# An antibody Fv against a Dysgonomas cupin

The starting design is an antibody Fv whose heavy and light chains sit on neighbouring patches of a cupin domain-containing protein from Dysgonomas. All structures and changes in binding here come from computation, and none has been measured.

Target: MDKISSKPFFISNQEPVYTIDKGVTRQFIGYTNDLMTVKVMFEKGAIGYLHKHVHTQSAYIAAGKFEVMINGETKVLIAGDGFLAESNIEHGVVCLESGIIIDTFTPIRKDFYETIKE

Starting design: VH: QVQLQQSGAELARPGASVKLSCKASGYDFEYYEMSWVKQRTGQGLEWIGENFAYNGVTYHNEKFRGKATLTADKSSSTAYVQLSSLTSEDSAVYFCARENPGKGLQYWGQGTLVTVSA VL: DVLMTQTPLSLPVSLGDQASISCRSSQSHLNILRRQTLEWYLQKPGQSPKLLIYKLSRRASGVPDRFSGSGSGTDFTLKISRVEAEDLGVYYCFQPGRTTSTFGGGTKLEIK

In silico complex, binder last:
Amino acid sequence: MDKISSKPFFISNQEPVYTIDKGVTRQFIGYTNDLMTVKVMFEKGAIGYLHKHVHTQSAYIAAGKFEVMINGETKVLIAGDGFLAESNIEHGVVCLESGIIIDTFTPIRKDFYETIKE
Amino acid sequence: QVQLQQSGAELARPGASVKLSCKASGYDFEYYEMSWVKQRTGQGLEWIGENFAYNGVTYHNEKFRGKATLTADKSSSTAYVQLSSLTSEDSAVYFCARENPGKGLQYWGQGTLVTVSA
Amino acid sequence: DVLMTQTPLSLPVSLGDQASISCRSSQSHLNILRRQTLEWYLQKPGQSPKLLIYKLSRRASGVPDRFSGSGSGTDFTLKISRVEAEDLGVYYCFQPGRTTSTFGGGTKLEIK
Repeated sequence: MDKISSKPFFISNQEPVYTIDKGVTRQFIGYTNDLMTVKVMFEKGAIGYLHKHVHTQSAYIAAGKFEVMINGETKVLIAGDGFLAESNIEHGVVCLESGIIIDTFTPIRKDFYETIKE
Repeated sequence: QVQLQQSGAELARPGASVKLSCKASGYDFEYYEMSWVKQRTGQGLEWIGENFAYNGVTYHNEKFRGKATLTADKSSSTAYVQLSSLTSEDSAVYFCARENPGKGLQYWGQGTLVTVSA
Repeated sequence: DVLMTQTPLSLPVSLGDQASISCRSSQSHLNILRRQTLEWYLQKPGQSPKLLIYKLSRRASGVPDRFSGSGSGTDFTLKISRVEAEDLGVYYCFQPGRTTSTFGGGTKLEIK
């Protein structure tokens, strides 16, 4: 059981940007085995497809405008808003105006961690 | 390489219980959900449920609540399904499959045949 | 409860044919985002199922581009542009959900 820990500081213009889908990119803000925070950048029209995962996810809209679906309920969220996806709650987003979502997961999204390049 | 190695065939009497195992290798077992799938001879697939070894959380298809108990042992990287109060309708092949969040059931075990006969 | 109804139950083809397999959700309405969760699996005789398509239209790693998935309303389609011998088997659609994840009943793709 390897101990995982990112650097203590995230300097956004110095950290790698990963393309994860059309119009969607990600930077890793910080993580340990028990927690991961990522910055996700969306172009207008980009989709965070509906999915579920066992991880609890807390999300904060840092910029832009998003249509967010949580367990069948849909709301439009703007900068300063956020949402909670408890374990296995279906959720997804459609980017209405180019923006940024800050996602925190517990435990670590190991699948995301495995995309990191040295 | 991700591998899921399932335990051998089981022959059981009606009313008994059996516990099937799925030993995982090639990835960090506790950070990925494991699903279980039933297939009766000559019939389709039924999703039983999933277990997350990190914290022991389970989700079941309601059909299998009380029939199937999903557990995991982090130290041996092994997932289990226990089938109780067996009847002939429980005679089937049982698969384990590892979920990749948002990307489906990517890796499957070879299946374990359970035969329930008087 | 959600049912996923597949048609046809058996689809005889000649090698090189196009094939089209349908799956329909029993839900009266599906949100566009939920429609995008649909998956397709292939099970060859004597083998475990194998993921073909996830997120409605995304091919899994190693899946040839002759496979494509789509959907509209509550109806979903898997197309194979040129059937090869390795494509024969039973195809299942799958709708993930929190407490009810549902496979379709299967469509057997077989030689005429």

Numbering is sequential along each chain. Heavy CDR-H1 and CDR-H2 lay aromatic rings over target Val54, Pro107 and Lys110, with polar contacts around them. Light CDR-L1 covers target Tyr49, Leu50 and Met69, while CDR-L3 lies beside target Asn88.

## The CDR-H1 and CDR-H2 face

Trial 1, heavy F52W + light R34N, is predicted to be very harmful. In the starting design, which serves as the reference, heavy Phe52 rests against target Val54 and Pro107, and light Arg34 forms a salt bridge with target Glu90. The variant cannot be placed reliably, so crowding by the larger ring and loss of the charge pair are only possible explanations.

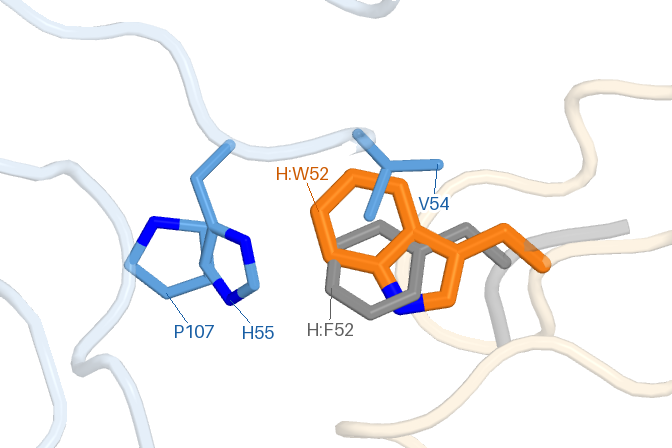
Heavy F52W, with the old side chain gray, the new one orange, and target Val54, His55 and Pro107 blue. Here and below, any dashes link polar atoms that lie close in one sampled model; the text goes by what most predictions agree on, which may be fewer bonds.

In trial 2, heavy Y31W is predicted to be harmful. Heavy Tyr31 hydrogen-bonds to target Asn33 and lies against target Pro107, Ile108 and Lys110. Tryptophan is bulkier and lacks the hydroxyl, which may spoil that fit, though no dependable pose shows how.

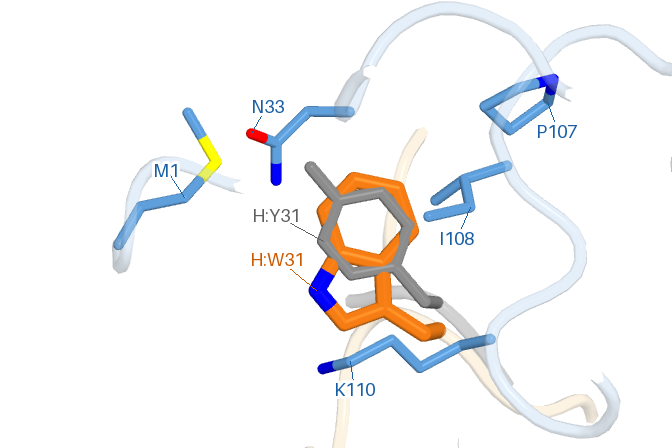
Heavy Y31W among target Asn33, Pro107, Ile108 and Lys110.

Trial 3 combines heavy D28E + Y59S, and the prediction is again harmful. Heavy Asp28 pairs with target Lys110, while heavy Tyr59 hydrogen-bonds to target Ser87 and leans on target Asn88. Glutamate keeps the charge but lengthens the reach, and serine gives up the ring. The variant's placement is uncertain, and either mutation could be responsible.

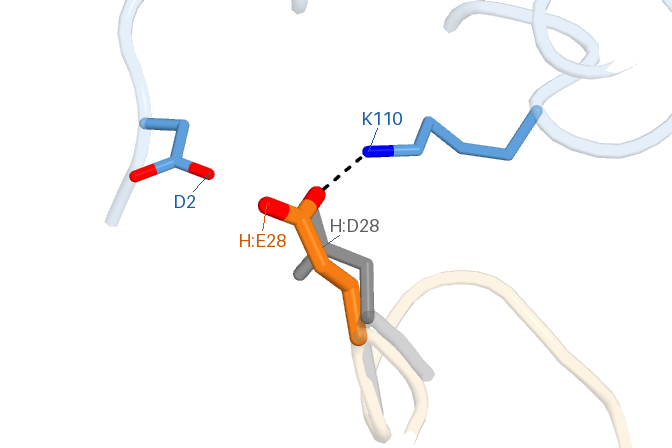
Heavy D28E near target Asp2 and Lys110.

## CDR-L3 and CDR-L1

Light S101N, in trial 4, is predicted to be helpful and becomes the new reference. Both side chains only graze target Lys52, so direct contact does not explain the gain. Nearby, light Arg98 leaves target Asn88 and makes a backbone hydrogen bond to target Glu90, while heavy Glu50 loses its bond to target Asn88. The benefit may come from a resettled loop.

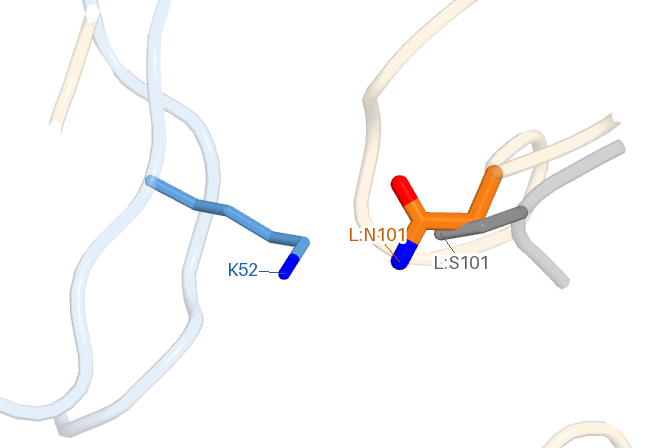
Light S101N beside target Lys52.

For trial 5, light R34Y + T100A, the predicted effect is neutral, and the reference stays. Light Tyr34 gives up the arginine's salt bridge to target Glu90 and only skims target Tyr49 and Leu50. Light position 100 makes no lasting contact either way. A new salt bridge from light Arg35 to target Asp21 may offset the loss.

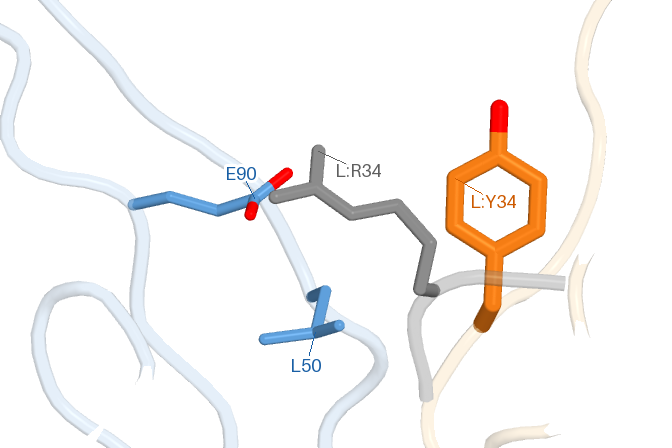
Light R34Y with target Leu50 and Glu90.

Trial 6 introduces light Q36N + R98P, which is predicted to be helpful and is carried forward. Light Asn36 keeps the contact with target Tyr49. Light Pro98 still touches target Glu90 but drops the arginine's hydrogen bonds to it and to target Asn71. Target Lys52 trades its salt bridge with heavy Glu50 for hydrogen bonds to light Asn101 and the backbone of light Gly97. Proline may stiffen CDR-L3 in a shape that suits this lysine, although neither mutation is tested alone.

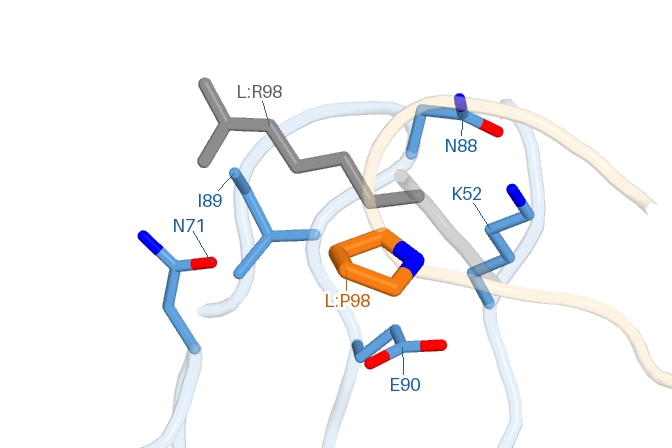
Light R98P with target Lys52, Asn71, Asn88, Ile89 and Glu90.

Light L30R in trial 7 is predicted to be harmless but no improvement, so it is not kept. Neither side chain holds a contact with the target. Some contacts elsewhere lapse, including those of light Lys55 and Arg58 with target Tyr49, at no evident cost.

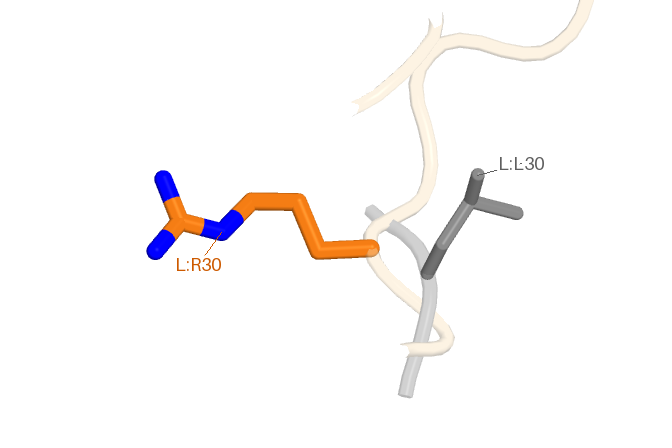
Light L30R, with no target residue close enough to be drawn.

## Around target Val54

Trial 8, heavy F52L + light T37I, comes out as very harmful in the prediction. Heavy Leu52 still reaches target Val54 and Pro107, whereas light Ile37 loses the threonine's contact with target Leu50. A branched side chain may fit less snugly than the flat ring at heavy 52, or isoleucine may be too large at light 37. The pair cannot separate these effects.

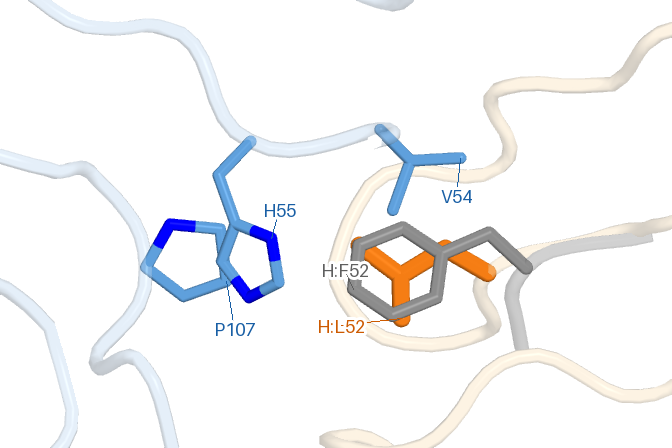
Heavy F52L beside target Val54, His55 and Pro107.

With heavy Y31L + F52H, trial 9 is predicted to be neutral and leaves the reference unchanged. The pose shifts: heavy Leu31 touches target Val54 instead of the patch around target Pro107, and heavy His52 keeps target Val54 while hydrogen-bonding to target Asn88. Heavy Tyr32 lets go of target Lys110 and Asp111, but heavy Glu50 regains target Lys52. This looks like an exchange of comparable contacts, so it does not show that either mutation is tolerated alone.

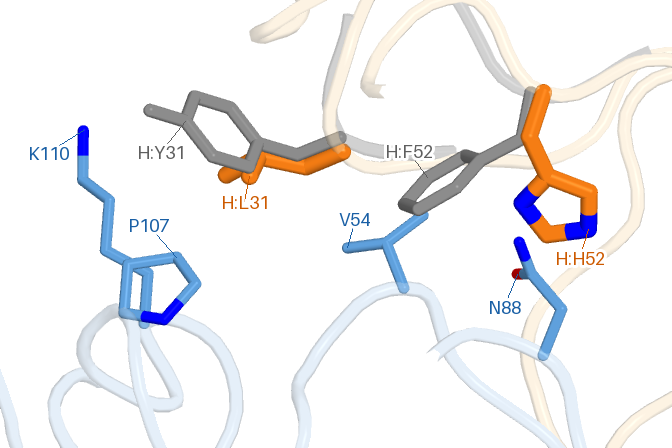
Heavy Y31L + F52H, with the old binder laid onto the new pose, near target Val54, Asn88, Pro107 and Lys110.

In trial 10, heavy E33Y is predicted to do considerable harm. The tyrosine keeps the glutamate's contact with target Val54, adds target His53 and hydrogen-bonds to target Asn88. However, heavy Pro101 parts from target Asp111, and light Pro98 from target Glu90. The larger residue may win local contacts at the expense of how the neighbouring loops sit.

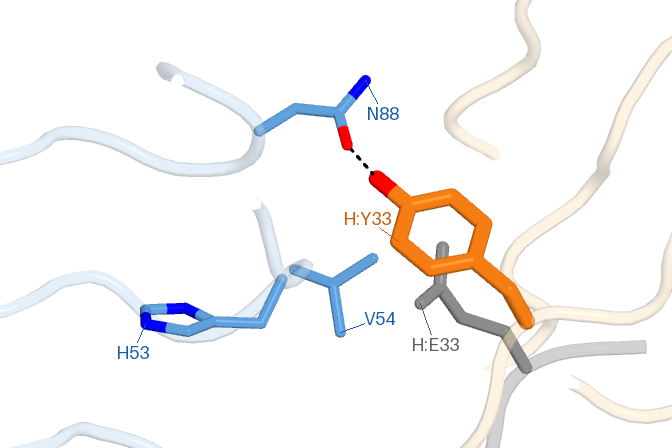
Heavy E33Y with target His53, Val54 and Asn88.

## CDR-L1 and the edge of CDR-H1

Trial 11 pairs light L30R + T37V, which is predicted to be very helpful and becomes the reference. Light Arg30 still has no lasting contact, and light Val37 touches target Leu50 more lightly than threonine does. The larger change lies between them. Light Arg34 now forms a salt bridge with target Glu67 and a backbone-to-backbone hydrogen bond with target Leu50. Light Arg35 pairs with target Glu90, and light Asn31 meets target Met69, while light Ile32 and Leu33 release target Ile47 and Leu50, respectively.

Because light L30R alone is neutral, T37V makes the difference, though it may need Arg30 alongside it. Valine has threonine's shape without the hydroxyl, and may favor a loop arrangement that brings arginines to the target's acidic residues.

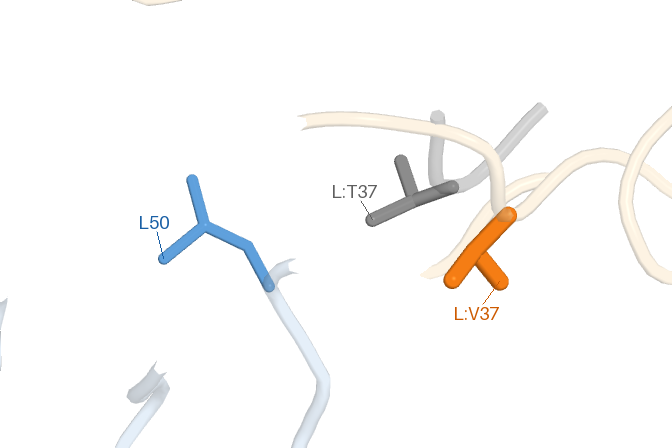
Light T37V beside target Leu50.

Heavy D28Y + light R35L, trial 12, is predicted to be very harmful. Each mutation removes a salt bridge. Heavy Tyr28 lies against target Met1, Lys110 and Glu114 with no charge to offer the lysine, and light Leu35 abandons target Leu50 and Glu90 to brush target Tyr49. Light Arg34 also loses target Glu67. The added packing apparently cannot replace the charge pairs.

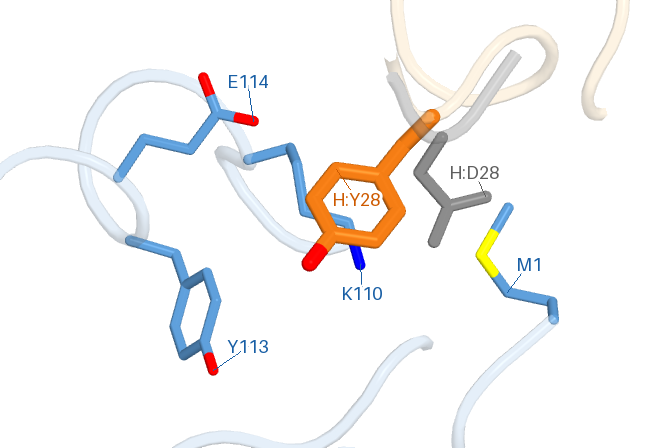
Heavy D28Y among target Met1, Lys110, Tyr113 and Glu114.

Trial 13 makes light N36G, with a harmful predicted result. Removing the side chain leaves little contact with target Tyr49. Light Arg34 comes away from target Glu67, and its backbone bond to target Leu50 passes to light Leu33. Glycine's flexibility may let CDR-L1 slip out of its arrangement.

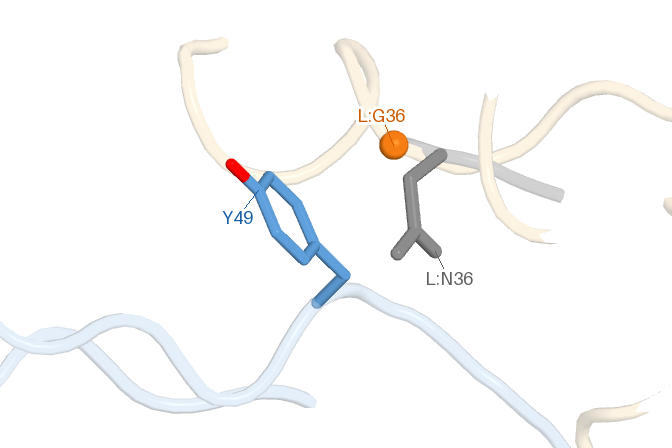
Light N36G next to target Tyr49.

## CDR-H2 at target Val54 and Asn88

In trial 14, heavy F52I is predicted to be very harmful. No reliable pose shows what becomes of the phenylalanine's contacts with target Val54 and Pro107. Taken with the tryptophan, leucine and histidine variants, this suggests that a flat ring of modest size suits the site, although only isoleucine is tested on its own.

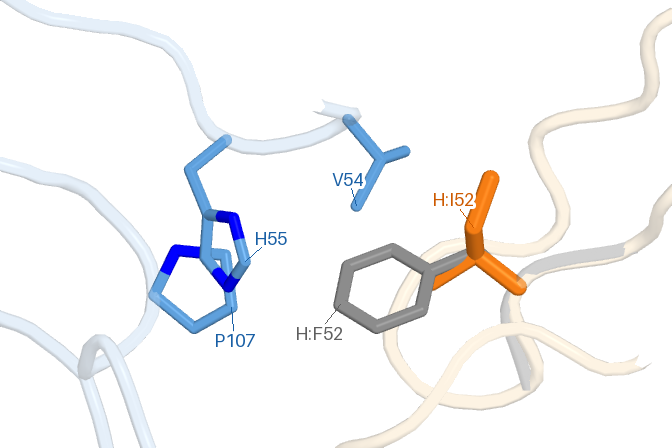
Heavy F52I, laid onto the earlier design's pose, with target Val54, His55 and Pro107.

The prediction for heavy E50Q, trial 15, is harmful. Both side chains make only glancing contact with target Asn88, so the local contacts do not explain it. The negative charge may matter near target Lys52, its earlier partner. Light Arg34 also loses its bonds to target Leu50 and Glu67, hinting at an effect across the chains.

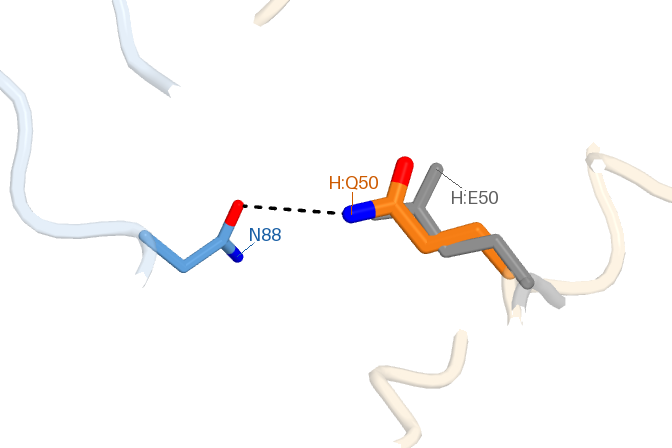
Heavy E50Q near target Asn88.

Trial 16, heavy Y59S + light R35K, is predicted to be strongly harmful. Heavy Ser59 hydrogen-bonds to target Asn88 but loses the tyrosine's packing and its bonds to target Ser87. Light Lys35, though still positive, fails to keep target Glu90 or Leu50, and light Arg34 again loses its backbone bond. Side-chain shape and reach may matter at both sites, but their shares of the loss are unknown.

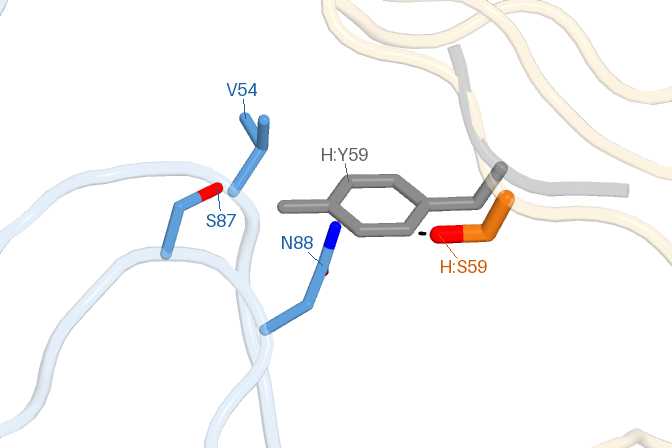
Heavy Y59S with target Val54, Ser87 and Asn88.

## The whole interface

The best design is the reference from trial 11, predicted to bind far better than the start. It carries light L30R + Q36N + T37V + R98P + S101N and an unchanged heavy chain.

Final design: VH: QVQLQQSGAELARPGASVKLSCKASGYDFEYYEMSWVKQRTGQGLEWIGENFAYNGVTYHNEKFRGKATLTADKSSSTAYVQLSSLTSEDSAVYFCARENPGKGLQYWGQGTLVTVSA VL: DVLMTQTPLSLPVSLGDQASISCRSSQSHRNILRRNVLEWYLQKPGQSPKLLIYKLSRRASGVPDRFSGSGSGTDFTLKISRVEAEDLGVYYCFQPGPTTNTFGGGTKLEIK

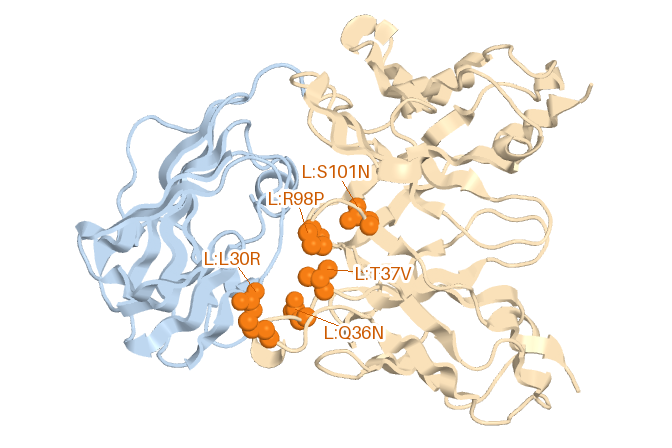
The final complex, with the target pale blue, the binder pale orange and the side chains that differ from the start as orange spheres.

On the heavy chain, the predictions favor fitted aromatic rings edged by polar groups: Phe52 against target Val54 and Pro107, Tyr31 between target Asn33 and Lys110, and Tyr59 at target Ser87. They also favor keeping the acids, heavy Asp28 opposite target Lys110 and heavy Glu50 despite its slight contact.

On the light chain, they favor Arg34 and Arg35 lying over target Leu50 and pairing with target Glu67 and Glu90, supported by Asn36 on target Tyr49 and a compact valine at 37. In CDR-L3, they favor Asn101 and the Gly97 backbone holding target Lys52, in a loop containing Pro98. The gains appear to come largely from how these loops sit.

The predictions argue against extra bulk at heavy 31 or 33, a branched aliphatic residue at heavy 52, glycine at light 36, and removing the final design's charge pairs at heavy 28 and light 35 together. A new contact is a poor trade when it unseats a neighbouring loop.